Scientist: The target is small ribosomal subunit protein bS18 from Actinomycetes: MSPRRADRKPLKPRPNPLDQAGITYIDYKDVGLLRTFLSDRGKIRSRRVTRVTVRQQRQLARAVKNAREMALLPYAPR

The starting antibody Fv, numbered sequentially along each chain, is: VH: QITLKESGPTLVKPTQTLTLTCTFSGFPPNPYALIDSWIRQPPGKALEWLALIFSSGYKFNNPSLKSRLTVTKDTSKNQVVLTMTNMDPVDTATYYCAREDSFDKTYYWGQGTLVTVSS VL: DIQMTQSPSSLSTSVGDRVTITCRASQGDDDSLAWYQQKPGKAPKLLIYEASKLQSGVASRFSGSGSGTDFTFTISSLQPEDVATYFCQQRYLFQITFGQGTKLEIK

Modelled complex:
Amino acid sequence: MSPRRADRKPLKPRPNPLDQAGITYIDYKDVGLLRTFLSDRGKIRSRRVTRVTVRQQRQLARAVKNAREMALLPYAPR
Amino acid sequence: QITLKESGPTLVKPTQTLTLTCTFSGFPPNPYALIDSWIRQPPGKALEWLALIFSSGYKFNNPSLKSRLTVTKDTSKNQVVLTMTNMDPVDTATYYCAREDSFDKTYYWGQGTLVTVSS
Amino acid sequence: DIQMTQSPSSLSTSVGDRVTITCRASQGDDDSLAWYQQKPGKAPKLLIYEASKLQSGVASRFSGSGSGTDFTFTISSLQPEDVATYFCQQRYLFQITFGQGTKLEIK
């Protein structure tokens, strides 16, 4: 086995935070959880940042839309 | 009047399990936007976040403390409970609970409780 | 795993002076940076949230700026009651990290 170079670290992708926390259902009423995935401008953070799956991103988007329609989240100011 | 109060033992022996309770009072009934946290501060040192829990009951512990932490929420008693196993003298700190209302971006801290871990 | 580098670690200056404290975060795509004031024996007090937004009831001499990885906290004109330790806090998804703090003193 070839020796590893000690000064070259492998890239470590951040784990999927929803899977890590065991979150399987994204409830539109859980405003604190939803805001965790929103920027201060109210946009859902990109998957490059959040490391969630495409399916989870769609669940987040649907939950955020529902929360806004129910006045649990404000619409983004601008 | 809005308050957060930490309660539990102030002296714990090494290897014992610490249990702290945060009791919330005076908050308006908004169950959806709350994020509750436990934070500690060793004397003269930086703050260290321990855990958070959402209104849904979903929780996340500081990975550096791994499985030593359990956080639970009892909405009927307006309480959040921290359990920390295998206490060591390095865990001596003031322990705070904190609450964010993420709808209004309003932040509340308890006064803290000093927990000393010694023989 | 967010790492926060705060500087300076201590600062001694005069009443009326402008104070600047900086934080650098290891992750650049999160703007949930906050600034806290803590006096001895007291719980931390939030001054600035979301990098630049002043918390309700906080004096206007306090301000914050920055984005990405580089953030600045400013006291425009230091007052005697501002003697405290100041620290940044960043939230990256579920992880919360505090800076080591800046002890502010008056000459």

Colleague: Every structure and binding outcome here is a model's prediction, with no laboratory measurement behind it.

Scientist: What happens with isoleucine in place of VL Asp29, in CDR-L1?

Colleague: The variant ranks lower. Aspartate forms a salt bridge with target Arg48, makes a backbone hydrogen bond to Arg45 and rests against Val49. Uncharged isoleucine keeps none of these, and the nearby bridge from VL Asp31 to target Arg45 also goes. This basic patch seems to favor acidic partners.

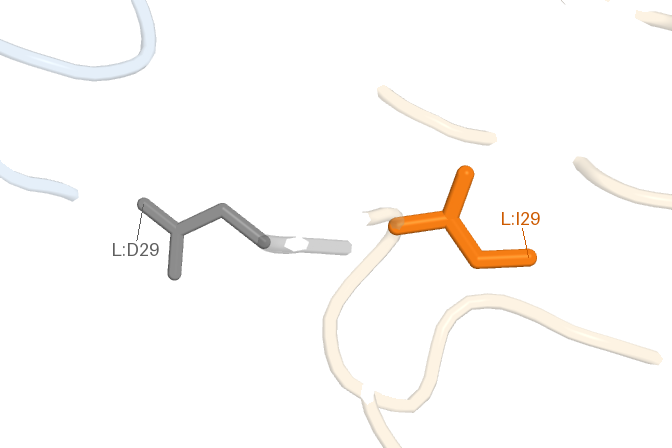
Isoleucine (orange) in place of VL Asp29 (gray), with the old binder laid onto the new pose; target residues, blue in other close-ups, are too distant to draw. In every panel, a dashed line is a polar contact in that particular model; the text counts only contacts that most of the models share.

Scientist: And asparagine in place of VH Ser55, in CDR-H2, with aspartate in place of VH Ser102, in CDR-H3?

Colleague: Predicted affinity is lower. Asparagine loses serine's faint contact with target Asp30. Aspartate gains a salt bridge to target Arg35, but neighboring VH Phe103 leaves target Leu72, Leu73 and Pro74, which may cost more than the bridge returns.

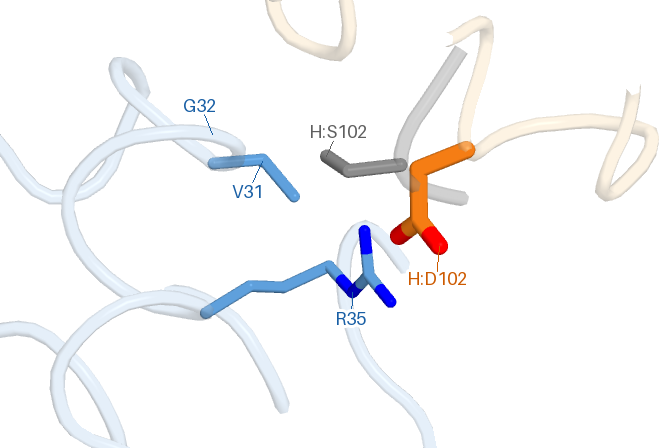
Aspartate in place of VH Ser102, with target Val31, Gly32 and Arg35.

Scientist: Suppose asparagine in place of VH Ser55 comes with lysine in place of VH Ser102.

Colleague: That also ranks lower. Lysine keeps the backbone hydrogen bond to target Arg35 and reaches Gly32, yet VH Phe103 loses the same partners. Opposite charges both fare poorly, so charge alone is an unlikely explanation, and the shared asparagine could be responsible.

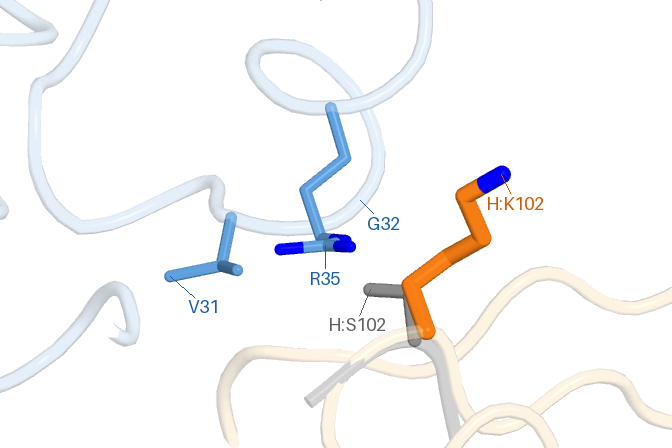
Lysine in place of VH Ser102, with target Val31, Gly32 and Arg35.

Scientist: What about aspartate in place of VH Phe103, plus methionine in place of VL Phe94, in CDR-L3?

Colleague: The rank hardly moves. Aspartate trades hydrophobic contacts for a salt bridge to target Arg35. VL Phe94 covers target Pro17, Ala21, Ile23, Leu33, Thr36 and Phe37, while methionine retains only Ile23 and Phe37. A gain may be offsetting a loss.

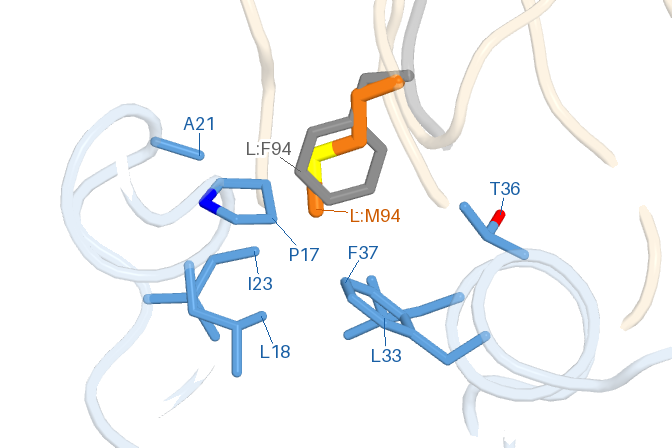
Methionine in place of VL Phe94, with target residues including Ile23 and Phe37.

Scientist: Serine in place of VL Tyr92, also in CDR-L3?

Colleague: Predicted affinity is about the same. The ring lies against target Arg14 and Val49, whereas serine only grazes Arg14. New contacts, including VL Leu93 with target Thr36, may compensate.

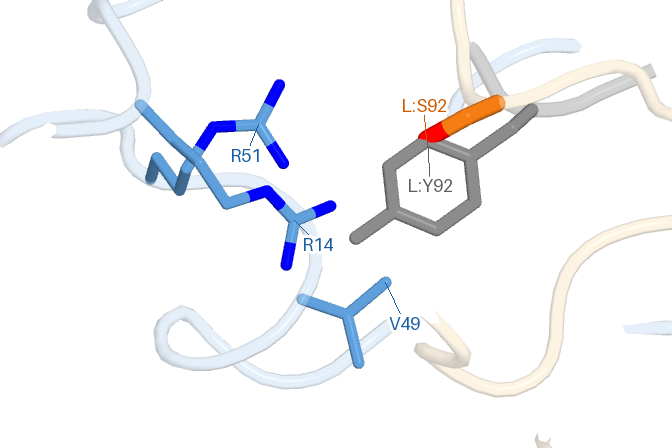
Serine in place of VL Tyr92, with target Arg14, Val49 and Arg51.

Scientist: How does tyrosine in place of VH Phe103 fare?

Colleague: It ranks about level with the parent, which is still the starting design. Either ring sits against target Leu72, Leu73 and Pro74, and the added hydroxyl finds no new partner.

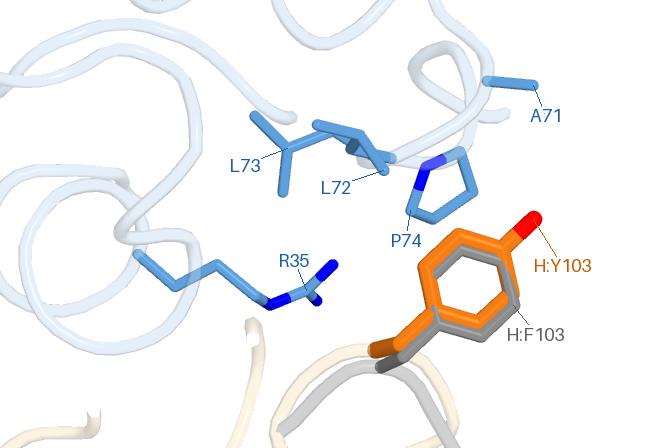
Tyrosine in place of VH Phe103, with target residues including Leu72, Leu73 and Pro74.

Scientist: And asparagine in place of VH Tyr58, in CDR-H2?

Colleague: This variant ranks higher and becomes the parent. Both side chains touch target Ile23, so that contact apparently needs no ring. Elsewhere VH Phe103 loses target Leu73 and Pro74, and these changes don't explain the gain.

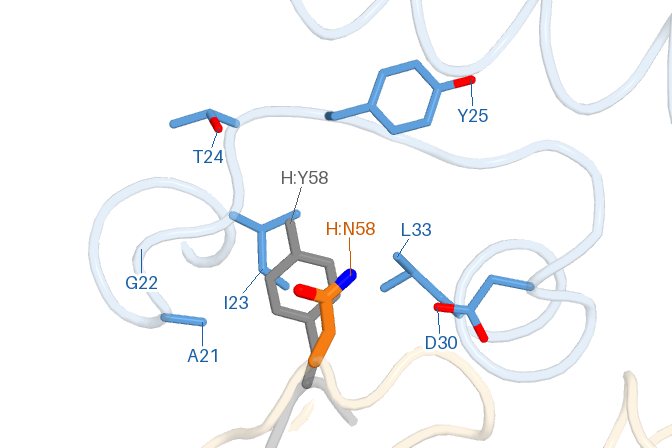
Asparagine in place of VH Tyr58, with target residues including Ile23 and Tyr25.

Scientist: What of tyrosine in place of VH Phe60, in CDR-H2, with methionine in place of VH Ser102?

Colleague: By the model, it is less likely to bind. Tyrosine stays against target Gln20 and Ala21 and adds a hydrogen bond to Gln20. Methionine keeps the backbone bond to target Arg35 and also leans on that residue. However, VL Arg91 loses its hydrogen bond to target Thr36. Either replacement could be the cause.

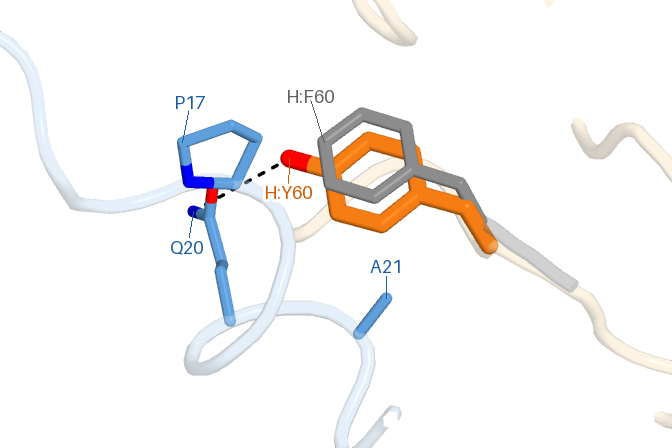
Tyrosine in place of VH Phe60, with target Pro17, Gln20 and Ala21.

Scientist: Tyrosine in place of VH Ser55, together with serine in place of VL Phe94?

Colleague: The pair ranks lower. Tyrosine finds no lasting partner. Serine hydrogen-bonds to target Thr36 but gives up the ring's broad hydrophobic coverage, a plausible cost. VL Arg91 and Tyr92 also lose their hydrogen bonds to the target.

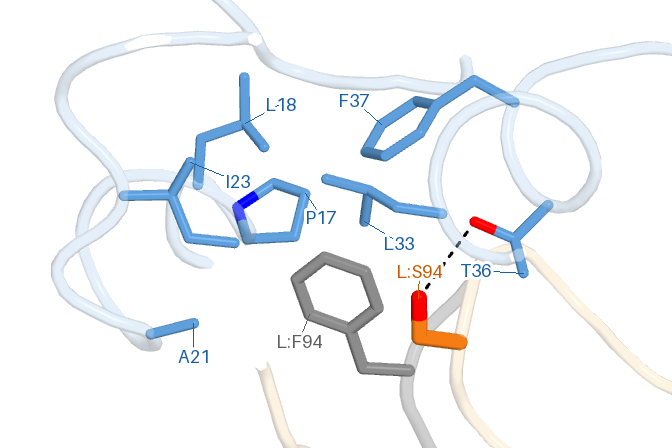
Serine in place of VL Phe94, with target residues including Thr36 and Phe37.

Scientist: What about aspartate in place of VH Phe103, with leucine in place of VL Asp30, in CDR-L1?

Colleague: Predicted affinity is higher, and both replacements carry forward. In the parent, the ring touches only target Leu72, so there may be little to lose in exchange for aspartate's salt bridge to Arg35. VH Tyr32 also gains a backbone hydrogen bond with target Gly32. Neither residue at VL position 30 holds a stable contact, though removing its charge could matter, so the credit can't be divided.

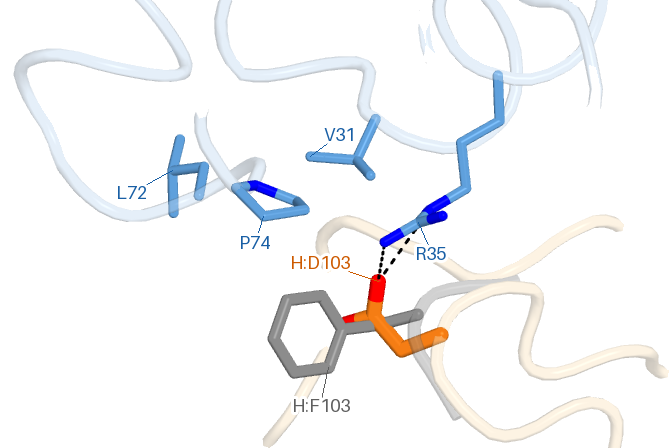
Aspartate in place of VH Phe103, with target residues including Arg35 and Leu72.

Scientist: Threonine in place of VL Gln95, in CDR-L3?

Colleague: The rank is essentially unchanged. Neither residue steadily engages the target. Target Arg45 loses its bridge to VL Asp31 and meets VL Leu30 instead.

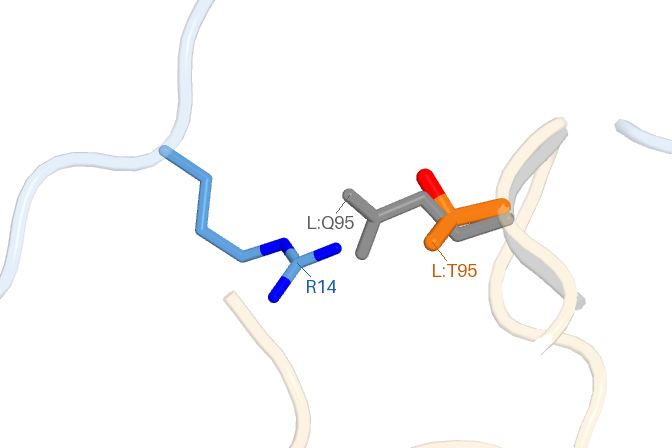
Threonine in place of VL Gln95, with target Arg14.

Scientist: And threonine in place of VH Ser102?

Colleague: The model finds it about as likely to bind. Serine only brushes target Gly32 and Arg35 in this parent. Threonine hydrogen-bonds to Arg35 through both backbone and side chain, but VH Tyr32 loses target Leu72, perhaps cancelling any benefit.

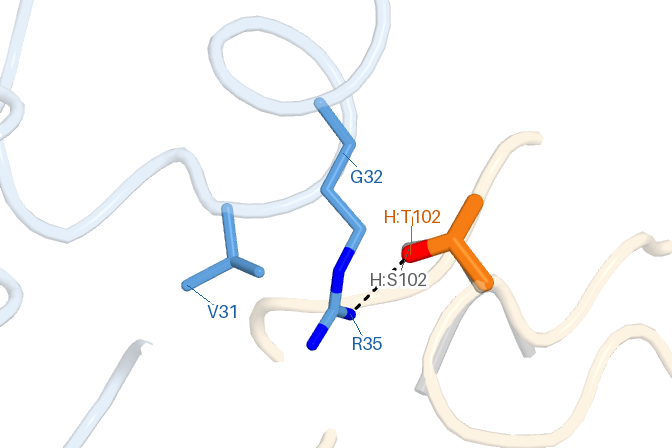
Threonine in place of VH Ser102, with target Val31, Gly32 and Arg35.

Scientist: What does isoleucine in place of VL Phe94 do?

Colleague: Predicted affinity stays about level. The ring spans target Pro17, Leu18, Ala21, Ile23, Thr36 and Phe37, while isoleucine keeps only Pro17. The contacts don't explain that tolerance, though remaining hydrophobic may be enough.

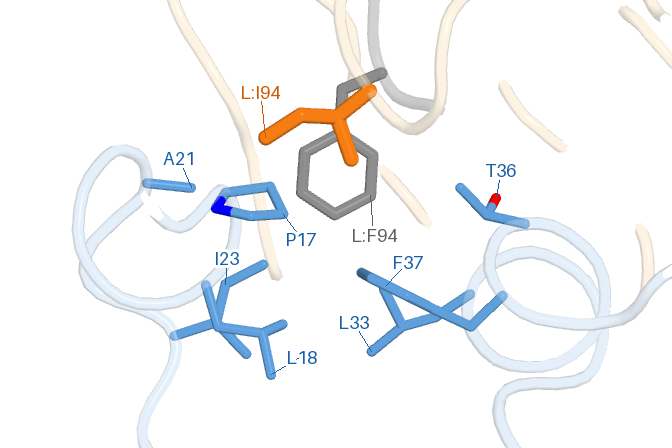
Isoleucine in place of VL Phe94, with target residues including Pro17, Leu18 and Phe37.

Scientist: Phenylalanine in place of VH Tyr32, in CDR-H1?

Colleague: The two rank about equally. Both touch target Lys29, Val31 and Leu72 and form backbone-to-backbone hydrogen bonds with Val31 and Gly32. None of that requires the hydroxyl.

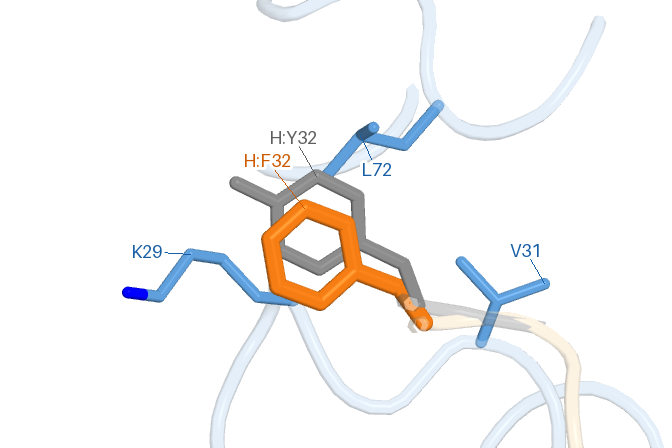
Phenylalanine in place of VH Tyr32, with target Lys29, Val31 and Leu72.

Scientist: How about serine in place of VL Phe94, by itself?

Colleague: It ranks far lower. Serine makes no lasting contact with the patch the ring covered, and VH contacts with target Asp30 and Val31 are lost too. Since isoleucine is tolerated, as is methionine in a pair, this position appears to need a sizeable nonpolar side chain.

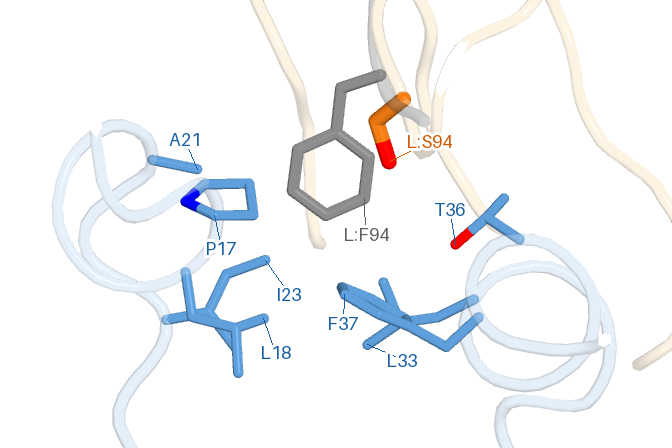
Serine in place of VL Phe94, with target residues including Pro17, Ile23 and Phe37.

Scientist: And valine in place of VH Phe54, in CDR-H2, with glutamine in place of VL Leu93, in CDR-L3?

Colleague: By the model, this variant is far less likely to bind. In the parent, the phenylalanine lies over target Asp30, Gly32 and Leu33, and the leucine meets target Pro17, Thr36, Phe37 and Thr50. The variant can't be placed reliably, so its contacts are unknown. Shrinking one hydrophobic side chain, making the other polar, or both may undermine the interface.

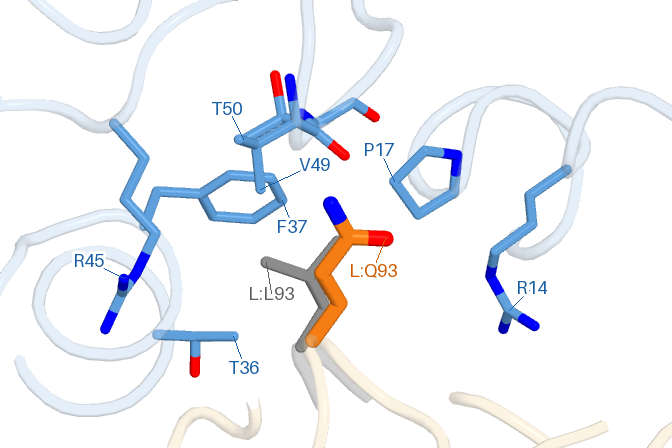
Glutamine in place of VL Leu93, laid onto the parent's pose, with target residues including Pro17, Phe37 and Thr50.

Scientist: Isoleucine in place of VH Phe60?

Colleague: Predicted affinity is lower. The ring rests on target Gln20 and Ala21, whereas isoleucine merely skims Ala21 and Ile23. VL Phe94 also loses target Ala21. The shorter, branched side chain probably lacks the reach.

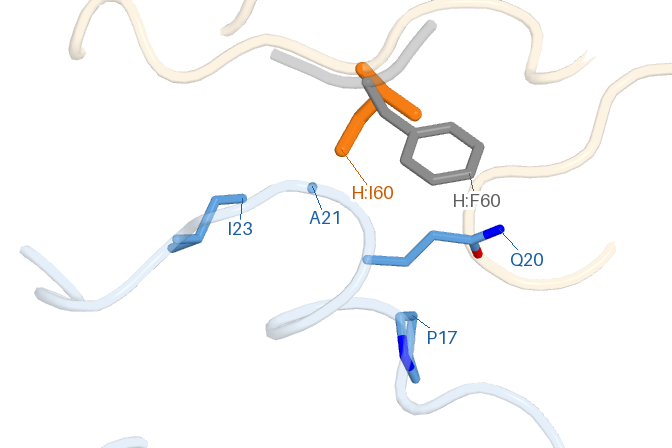
Isoleucine in place of VH Phe60, with target residues including Gln20, Ala21 and Ile23.

Scientist: What about phenylalanine in place of VL Tyr92?

Colleague: It ranks much like the parent. A hydrogen bond to the backbone of target Val49 gives way to ring contacts with Arg14 and Val49, apparently an even trade.

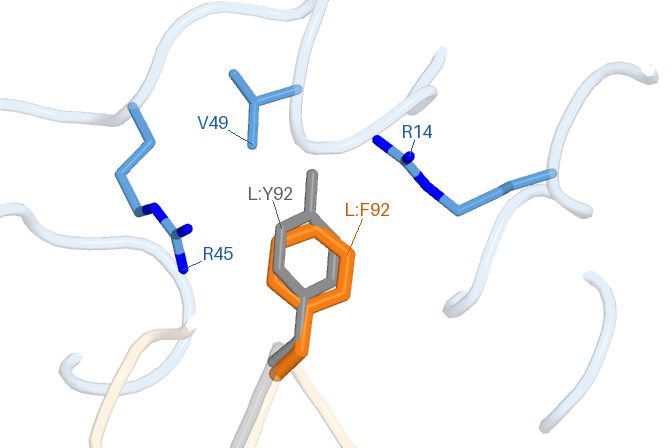
Phenylalanine in place of VL Tyr92, with target Arg14, Arg45 and Val49.

Scientist: Which design ranks highest overall?

Colleague: The one with asparagine in place of VH Tyr58, aspartate in place of VH Phe103 and leucine in place of VL Asp30. It ranks far higher than the start, with moderate confidence in its predicted interface. Its sequence is: VH: QITLKESGPTLVKPTQTLTLTCTFSGFPPNPYALIDSWIRQPPGKALEWLALIFSSGNKFNNPSLKSRLTVTKDTSKNQVVLTMTNMDPVDTATYYCAREDSDDKTYYWGQGTLVTVSS VL: DIQMTQSPSSLSTSVGDRVTITCRASQGDLDSLAWYQQKPGKAPKLLIYEASKLQSGVASRFSGSGSGTDFTFTISSLQPEDVATYFCQQRYLFQITFGQGTKLEIK

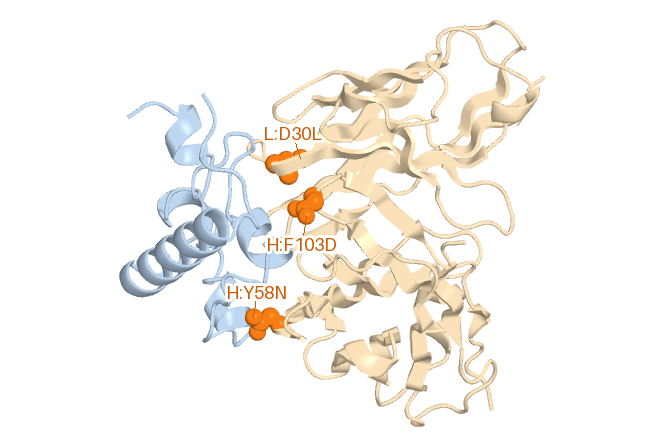
The final complex, with the target pale blue, the binder pale orange and side chains that differ from the start as orange spheres.

Scientist: So what does this target want from a binder?

Colleague: The predictions favor a hydrophobic center, with a sizeable nonpolar residue at VL position 94 facing the patch around target Pro17 and Phe37, and VH Phe60 over target Gln20 and Ala21. They also favor keeping VH Phe54 and VL Leu93, though these are judged only as a pair.

Around that center, they favor acidic partners for the target's arginines: VL Asp29 and, on evidence from a paired replacement, VH Asp103 opposite target Arg35. Asparagine is preferred to tyrosine at VH position 58, where in the final design it hydrogen-bonds to the backbone of target Tyr25. Either tyrosine or phenylalanine serves at VH position 32 and VL position 92.

They disfavor serine at VL position 94 and isoleucine at VL position 29 or VH position 60. Extra polar bonds from VH position 102 to target Arg35 bring no predicted gain in these variants.